The target is a TonB C-terminal domain-containing protein from Crocinitomicaceae.

Target sequence: MKKLNAILFFALFLTTTAFGQISGDVVKDNRKITTELPYVIEGHITGKITIQISVDALGDISSSKVLDDKSTIKSTPAKIKALNHVSKFKFEPGTWFPKFHQGEIVITMVRPN

Starting nanobody, numbered sequentially along the chain: QVQLQESGGGLVQAGGSLRLSCAASGRIPDFYENGWYRQAPGKERELVATIDFDGAIDYADSVRGRFTIARDNAKNTVYLQMNSLNPEDTAVYYCNAQQLNRRGFSFKNYWGQGTQVTVSS

In silico complex, binder last:
């Protein structure tokens, strides 16, 4: 009984925490992410960094850029860390997707203790 | 614009060696990482080796001790020395370059067209 309730709680929690972290054409076209990378990372400052992405037919991030007007962090080291982290995301491959498949990823940075 | 061209692939017997080259055209002063990847028929592309702009190197476990990545910045060329080849190394090998624009906070990822490596038993 308790193990079943714990499984349902984790599944529901994961579903609710995934909303709003990725947006754009990749979500509208239901293109699946194949990596299990966190959207919350540690850094020296707390805030959000929004990164525009372009995904190629292989599912790789072919380019990305920090969107300063959709970010709360201005720190150069924090932006570089988030950019490097997002570069490792991968999506399902497919030539039926747009050649430059657009999206946005929001990275939340938290300062540890 | 950056273009990558691989060369040095071919047919080799098991236990043999090959050296792959990846020449980059254009000016690439801000590469974050260079890498070699491979894809066998029916499999996903996998990482083989990387070298970052500081020169730190990482290898896939399956090639560690047999393969060596090196970068010659004067020639804008990245190499993969492949020794003790076995049939499981048969794949198309792709060169990768990742460029970071630190002033504009942007990233670009470049791939070569691939070179075939075939290892016969």
């Amino acid at each position: 009984m308790k193990k079943l309730n714990a499984i349902l709680f984790f599944a529901l929690f994961l579903t609710t925490t995934a909303f709003g972290q990725i947006s754009g054409d990749v979500v509208k076209d239901n293109r699946k992410i194949t990596t299990e990378l966190p959207y919350v990372i540690e850094g020296h400052i707390t805030g959000k960094i929004t990164i525009q992405i372009s995904v190629d037919a292989l599912g790789d991030i072919s380019s990305s850029k920090v969107l300063d007007d959709k970010s709360t962090i201005k720190s150069t080291p924090a932006k570089i860390k988030a950019l490097n982290h997002v570069s490792k995301f991968k999506f399902e491959p497919g030539t039926w997707f747009p050649k430059f498949h657009q999206g946005e990823i929001v990275i939340t940075m938290v300062r540890p203790n | 614009q950056v273009q990558l061209q691989e060369s040095g692939g071919g047919l080799v017997q098991a236990g043999g060696s090959l050296r792959l080259s990846c020449a980059a055209s254009g000016r690439i002063p801000d590469f974050y990482e260079n890498g070699w990847y491979r894809q066998a028929p029916g499999k996903e592309r996998e990482l083989v080796a990387t070298i970052d702009f500081d020169g730190a190197i990482d290898y896939a476990d399956s090639v560690r001790g047999r393969f060596t990545i090196a970068r010659d910045n004067a020639k804008n060329t990245v190499y993969l020395q492949m020794n003790s080849l076995n049939p499981e190394d048969t794949a198309v090998y792709y060169c990768n370059a990742q460029q970071l624009n630190r002033r504009g906070f942007s990233f670009k990822n470049y791939w070569g067209q691939g070179t075939q490596v075939t290892v016969s038993s």

All structures and changes in binding described here were computed from modelled interfaces, and none was measured.

The first step paired Y32→W in the binder's CDR1 with L100→I in CDR3. Y32 had grazed the target's N84, while L100 lay against the target's helical I80 and L83. Predicted affinity fell sharply, and no reliable binding pose emerged. A bulkier ring or a β-branched side chain may have fitted the helix poorly, but their effects could not be separated.

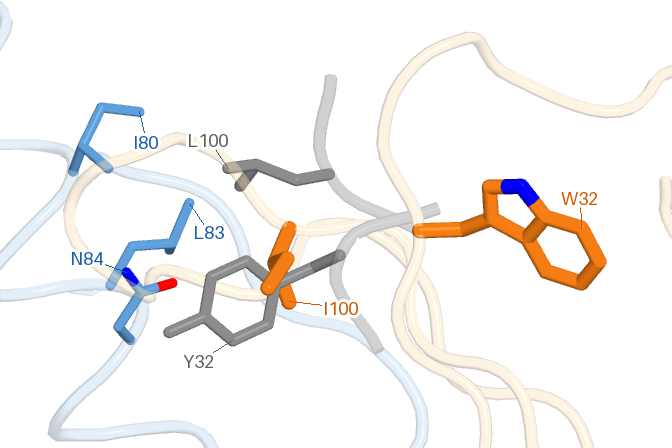
Y32→W and L100→I laid onto the earlier pose near the target's I80, L83 and N84, with old side chains gray, new ones orange and target residues blue. The close-ups each come from a single predicted structure, whose polar contacts are dashed; the description keeps to bonds found in a majority of the models.

F105→M changed a CDR3 residue that made a backbone hydrogen bond with the target's V66 and packed against V66, T76, K79 and I80. It was predicted to stabilize the complex and was carried forward. Methionine kept all these contacts, so its flexible chain may simply have settled better between strand and helix.

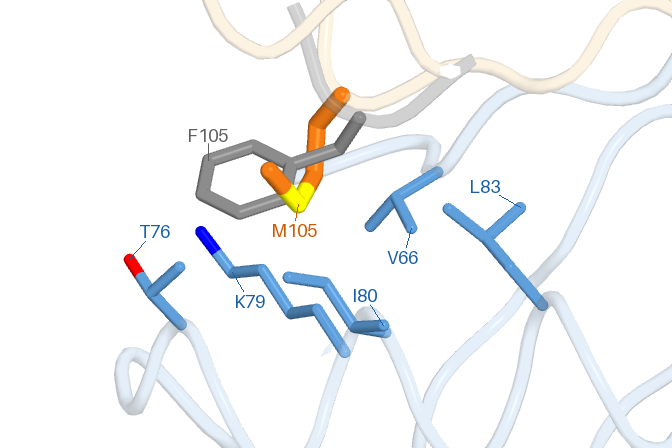
F105→M with the target's V66, T76, K79, I80 and L83.

Next came Q98→P and R102→Q, both in CDR3. Q98 had hydrogen-bonded to the target's N84 and S87, and R102 had only brushed T76 and I80. Predicted affinity was much lower than for the best design so far, with no dependable pose. Proline cannot donate hydrogen bonds and may have distorted the loop, though losing the arginine could also have mattered.

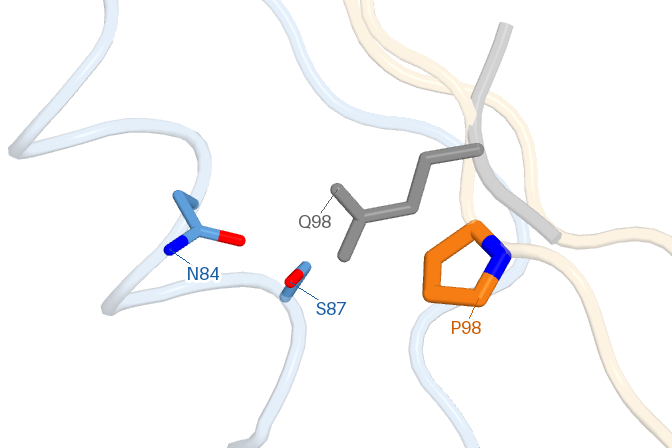
Q98→P beside the target's N84 and S87.

N109→Q lengthened a CDR3 side chain that hydrogen-bonded to the backbone of the target's I61, at a position whose own backbone paired with S62. The change was predicted to destabilize the complex. Glutamine kept both bonds and packed on S62, and the binder's F107 and K108 reached S87 and S63. However, the binder's Y32, E33 and R45 lost contacts with I80, N84 and K90, respectively, suggesting that the extra length shifted the nanobody.

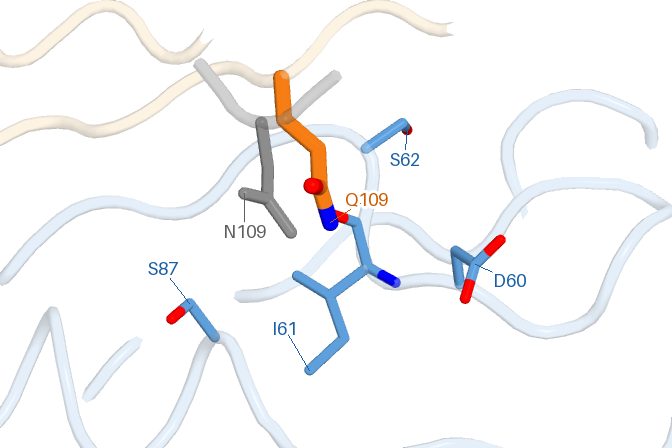
N109→Q with the target's D60, I61, S62 and S87.

F31→I altered a CDR1 residue that had no lasting contact with the target. Predicted affinity rose greatly, and this became the best design so far. Isoleucine stayed clear of the target too, but neighbouring Y32 now packed on the target's N84. The benefit was probably indirect, perhaps through the shape of CDR1.

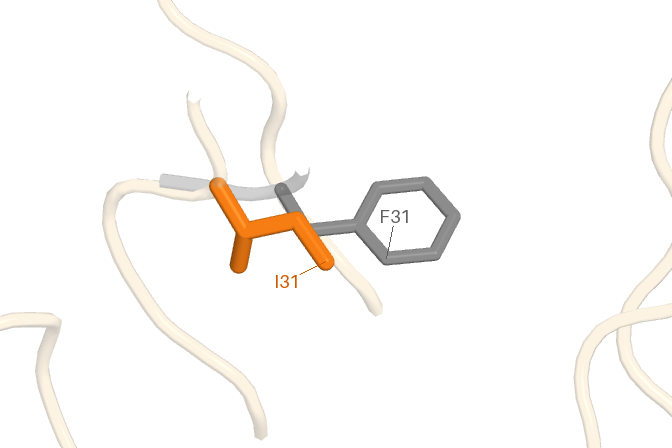
F31→I, with no target residue close enough to be drawn.

The following step combined Y32→S and L100→P. The binder's Y32 had rested on the target's I80 and N84, and L100 on I80. The pair was predicted to destabilize the complex severely, and the model could not place the binder with confidence. Both changes shrank side chains covering I80, and proline may also have strained CDR3.

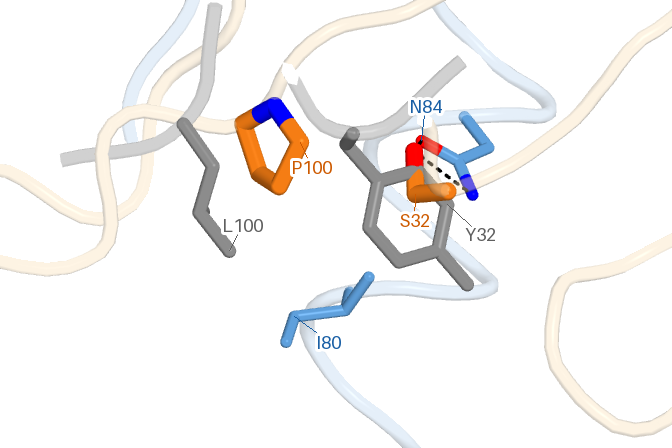
Y32→S and L100→P near the target's I80 and N84.

S106→T added a methyl group to a CDR3 residue lying against the target's K65. This conservative change gave a much lower predicted affinity. The K65 contact persisted and the binder's M105 gained one with L83, so the contacts did not explain the drop. Branching may have been awkward between two residues paired with the target's strand.

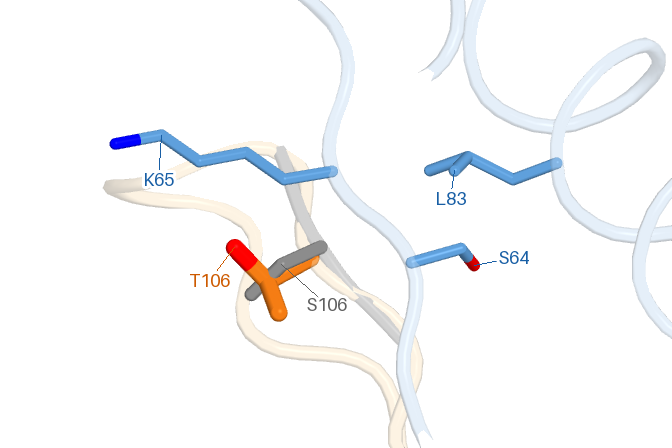
S106→T beside the target's S64, K65 and L83.

S106→G removed the side chain that touched the target's K65. Predicted affinity was lower. Glycine only skimmed S64, K65 and L83, although the binder's Q98 gained packing on S87. Lost contact and a looser backbone were plausible costs.

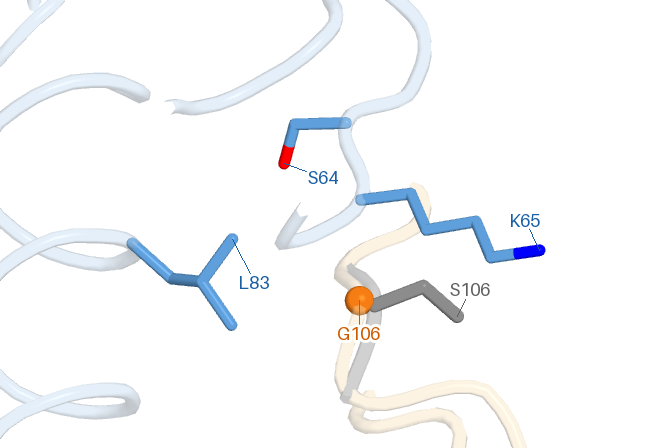
S106→G beside the target's S64, K65 and L83.

With N109→H, a ring replaced the binder amide that bonded to the target's I61 backbone and sat against S62. The model predicted strong destabilization of the complex. Histidine kept the backbone pairing with S62, packed on I61, S62, S63 and S87, and hydrogen-bonded to S64, while the binder's E33 formed a salt bridge with K88. These gains apparently did not offset the lost I61 bond or the ring's bulk.

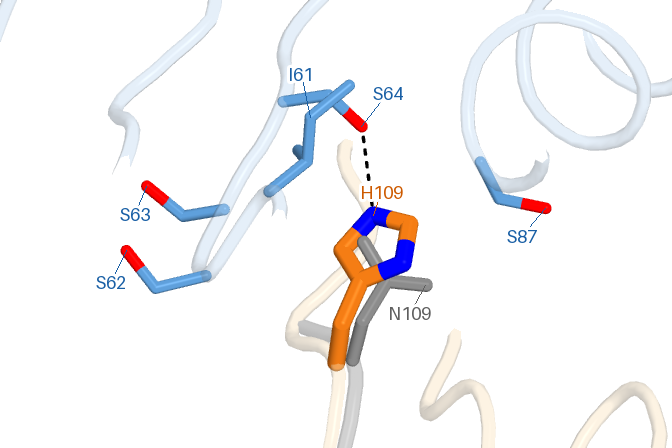
N109→H among the target's I61, S62, S63, S64 and S87.

N109→M put a nonpolar chain in place of the same asparagine, with its bond to the target's I61 and contact with S62. Predicted affinity decreased. Methionine retained the backbone pairing and packed on I61, S62, S63 and S87, but could not replace the side-chain bond. Since glutamine had kept that bond and still fared worse, asparagine's short reach probably mattered as well as its polarity.

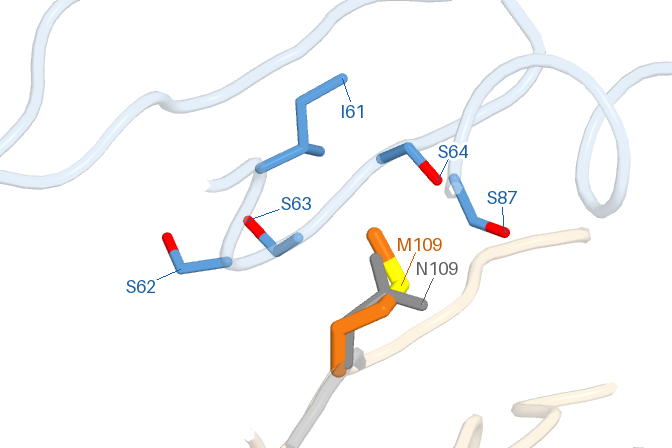
N109→M among the target's I61, S62, S63, S64 and S87.

Q98→L replaced the CDR3 amide that hydrogen-bonded to the target's N84 and S87. Predicted affinity was essentially unchanged, and the change was not kept. Leucine packed on the same residues, and the binder's N109 gained a bond to the S87 backbone, while Y32, R45 and L100 lost packing on N84, K90 and I80, respectively. The glutamine's hydrogen bonds therefore seemed replaceable.

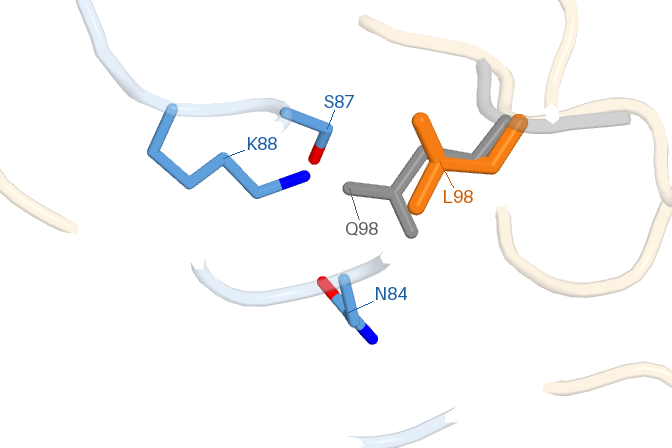
Q98→L with the target's N84, S87 and K88.

Y32→I swapped the CDR1 ring covering the target's I80 and N84 for a branched aliphatic group. A large fall in predicted affinity followed, and no trustworthy pose was found. Hydrophobicity alone appeared insufficient, perhaps because isoleucine lacks tyrosine's reach and flat face.

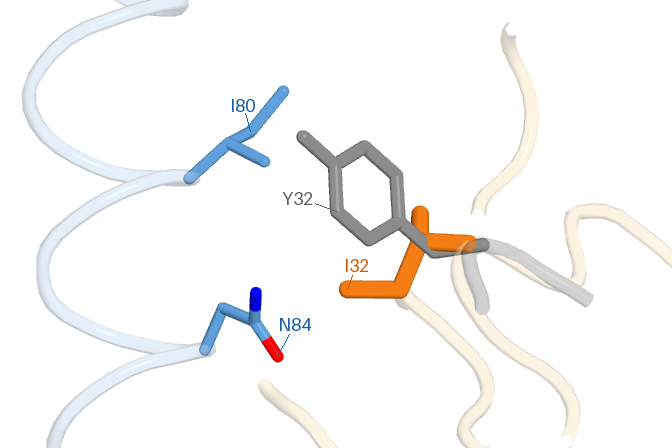
Y32→I near the target's I80 and N84.

F107→Y added a hydroxyl to a CDR3 residue that packed on the target's L83 and N84 and paired its backbone with S64. It was predicted to destabilize the complex greatly. Tyrosine preserved those contacts and reached S87, but the binder's framework residues Y37 and E44 lost packing on K88 and E36. The hydroxyl may have crowded the site and tilted the binder.

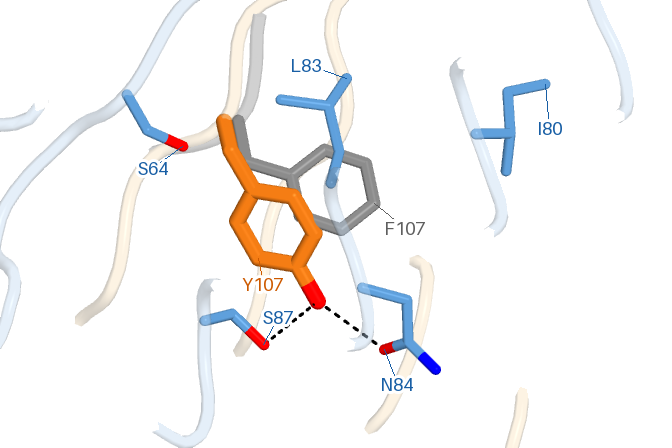
F107→Y with the target's S64, I80, L83, N84 and S87.

F107→W placed a larger ring system at that position, again replacing the phenyl against the target's L83 and N84. Predicted affinity was far lower. The S64 backbone bond survived, but tryptophan packed on S87 instead. The binder's E33 lost its bond to N84, Y37 left K88, and E44 moved away from the like-charged E36. Both substitutions pointed to limited room here.

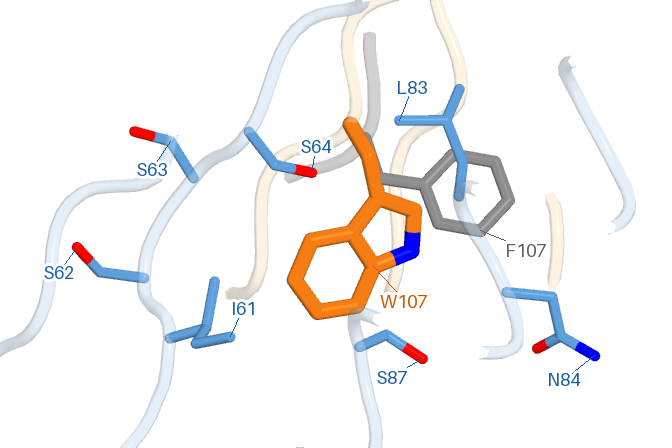
F107→W with the target's strand residues S62 to S64 and helix residues L83, N84 and S87.

Y32→S, now made alone, removed the binder's ring from the target's I80 and N84. The complex was predicted to be much less stable, and the pose was uncertain. This change was thus damaging even without L100→P, probably because serine was too short to cover the helix.

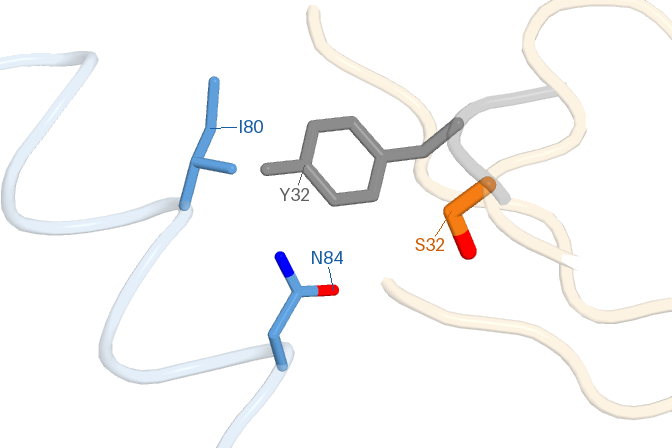
Y32→S near the target's I80 and N84.

S106→V exchanged the binder's serine against the target's K65 for a branched, nonpolar residue. Predicted affinity dropped steeply. Valine still packed on K65, so the contacts offered no explanation. Its resemblance to threonine, in both shape and outcome, suggested that β-branching suited this position poorly.

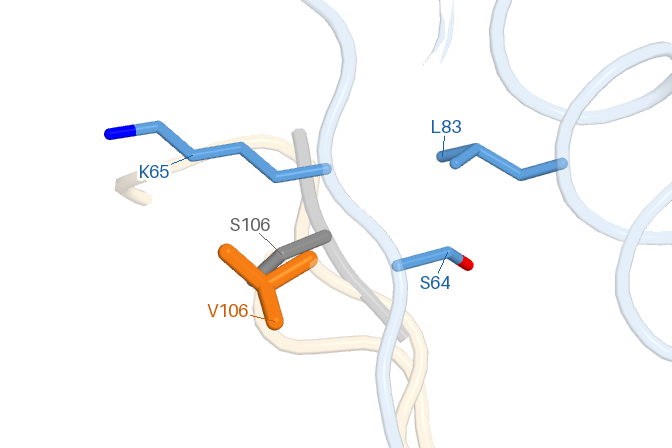
S106→V beside the target's S64, K65 and L83.

E33→L in CDR1 came together with L100→V in CDR3. E33 had hydrogen-bonded to the target's N84, and L100 had packed on I80. Together they were predicted to destabilize the complex markedly, leaving no credible pose. Leucine could not make glutamate's bond and valine had less reach toward I80, so either might have been responsible.

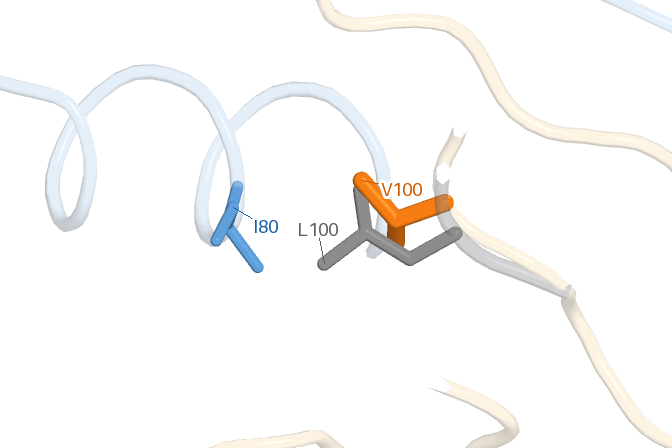
L100→V near the target's I80.

Another step joined G104→S and F107→M in CDR3. G104 had made only glancing contact with the target's K65, while F107 packed on L83 and N84 and bonded to the S64 backbone. Predicted affinity was higher, and both changes were kept. Each position retained its contacts. The binder's Q98 traded its S87 hydrogen bond for packing on N84 and S87, and N109 gained a bond to S87. A slimmer methionine may have eased crowding, or serine may have steadied the loop, but neither was tested alone.

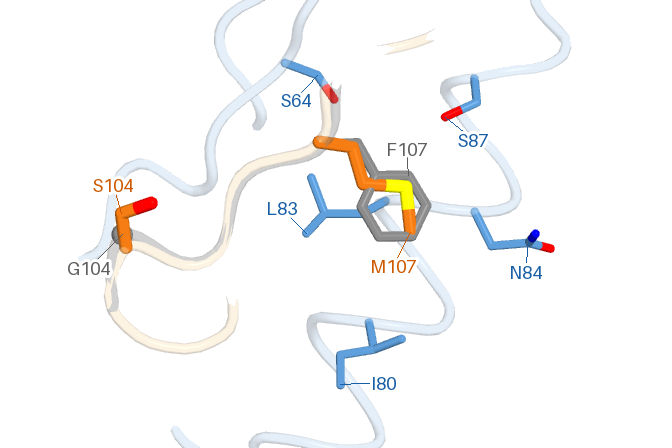
G104→S and F107→M with the target's S64, I80, L83, N84 and S87.

Y32→R and E33→L altered adjacent CDR1 residues, the first packed on the target's I80 and N84 and the second hydrogen-bonded to N84. Predicted affinity fell far below that of the best design so far. Neither new residue held a contact with the target. The binder's Q98 also let go of N84, though it regained its S87 bond, and R45 lost packing on K90. Releasing the helix around N84 was the likely cost, with the share of each change unknown.

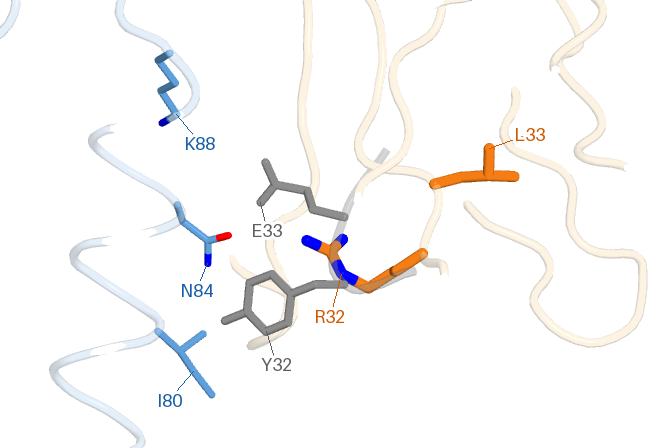
Y32→R and E33→L near the target's I80, N84 and K88.

The best design overall carried F31→I, G104→S, F105→M and F107→M. Its modelled interface was confident, and its predicted affinity was far higher than that of the starting nanobody.

Final sequence: QVQLQESGGGLVQAGGSLRLSCAASGRIPDIYENGWYRQAPGKERELVATIDFDGAIDYADSVRGRFTIARDNAKNTVYLQMNSLNPEDTAVYYCNAQQLNRRSMSMKNYWGQGTQVTVSS

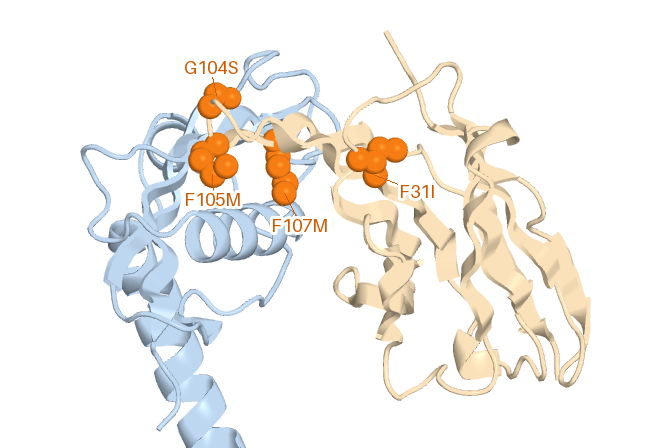
The final complex, with the target pale blue, the binder pale orange and side chains that differ from the start as orange spheres.

For this target, the predictions favor a CDR3 that runs along the exposed strand, with the backbones of binder residues 105, 107 and 109 bonded to the target's V66, S64 and S62. Position 105 favors methionine over phenylalanine against V66, T76, K79 and I80. Position 107 suits a hydrophobic side chain no larger than phenylalanine against L83 and N84, with methionine supported only alongside S104. Small, unbranched serine is preferred at 106, and asparagine at 109 for its short reach to the I61 backbone.

On the target's helix, the predictions favor the binder's Y32 over I80 and N84, with isoleucine beside it at 31, while position 98 accepts glutamine or leucine. E33 and L100 are prudent to keep, although they were changed only in pairs. The framework contacts went untested: R45 in a salt bridge with the target's D60, W111 on D60, Y37 on K88, and E44 on T35 and E36. The changes to avoid are replacing the tyrosine at 32, branching or glycine at 106, larger rings at 107, longer side chains at 109 and, more tentatively, proline at 98 or 100.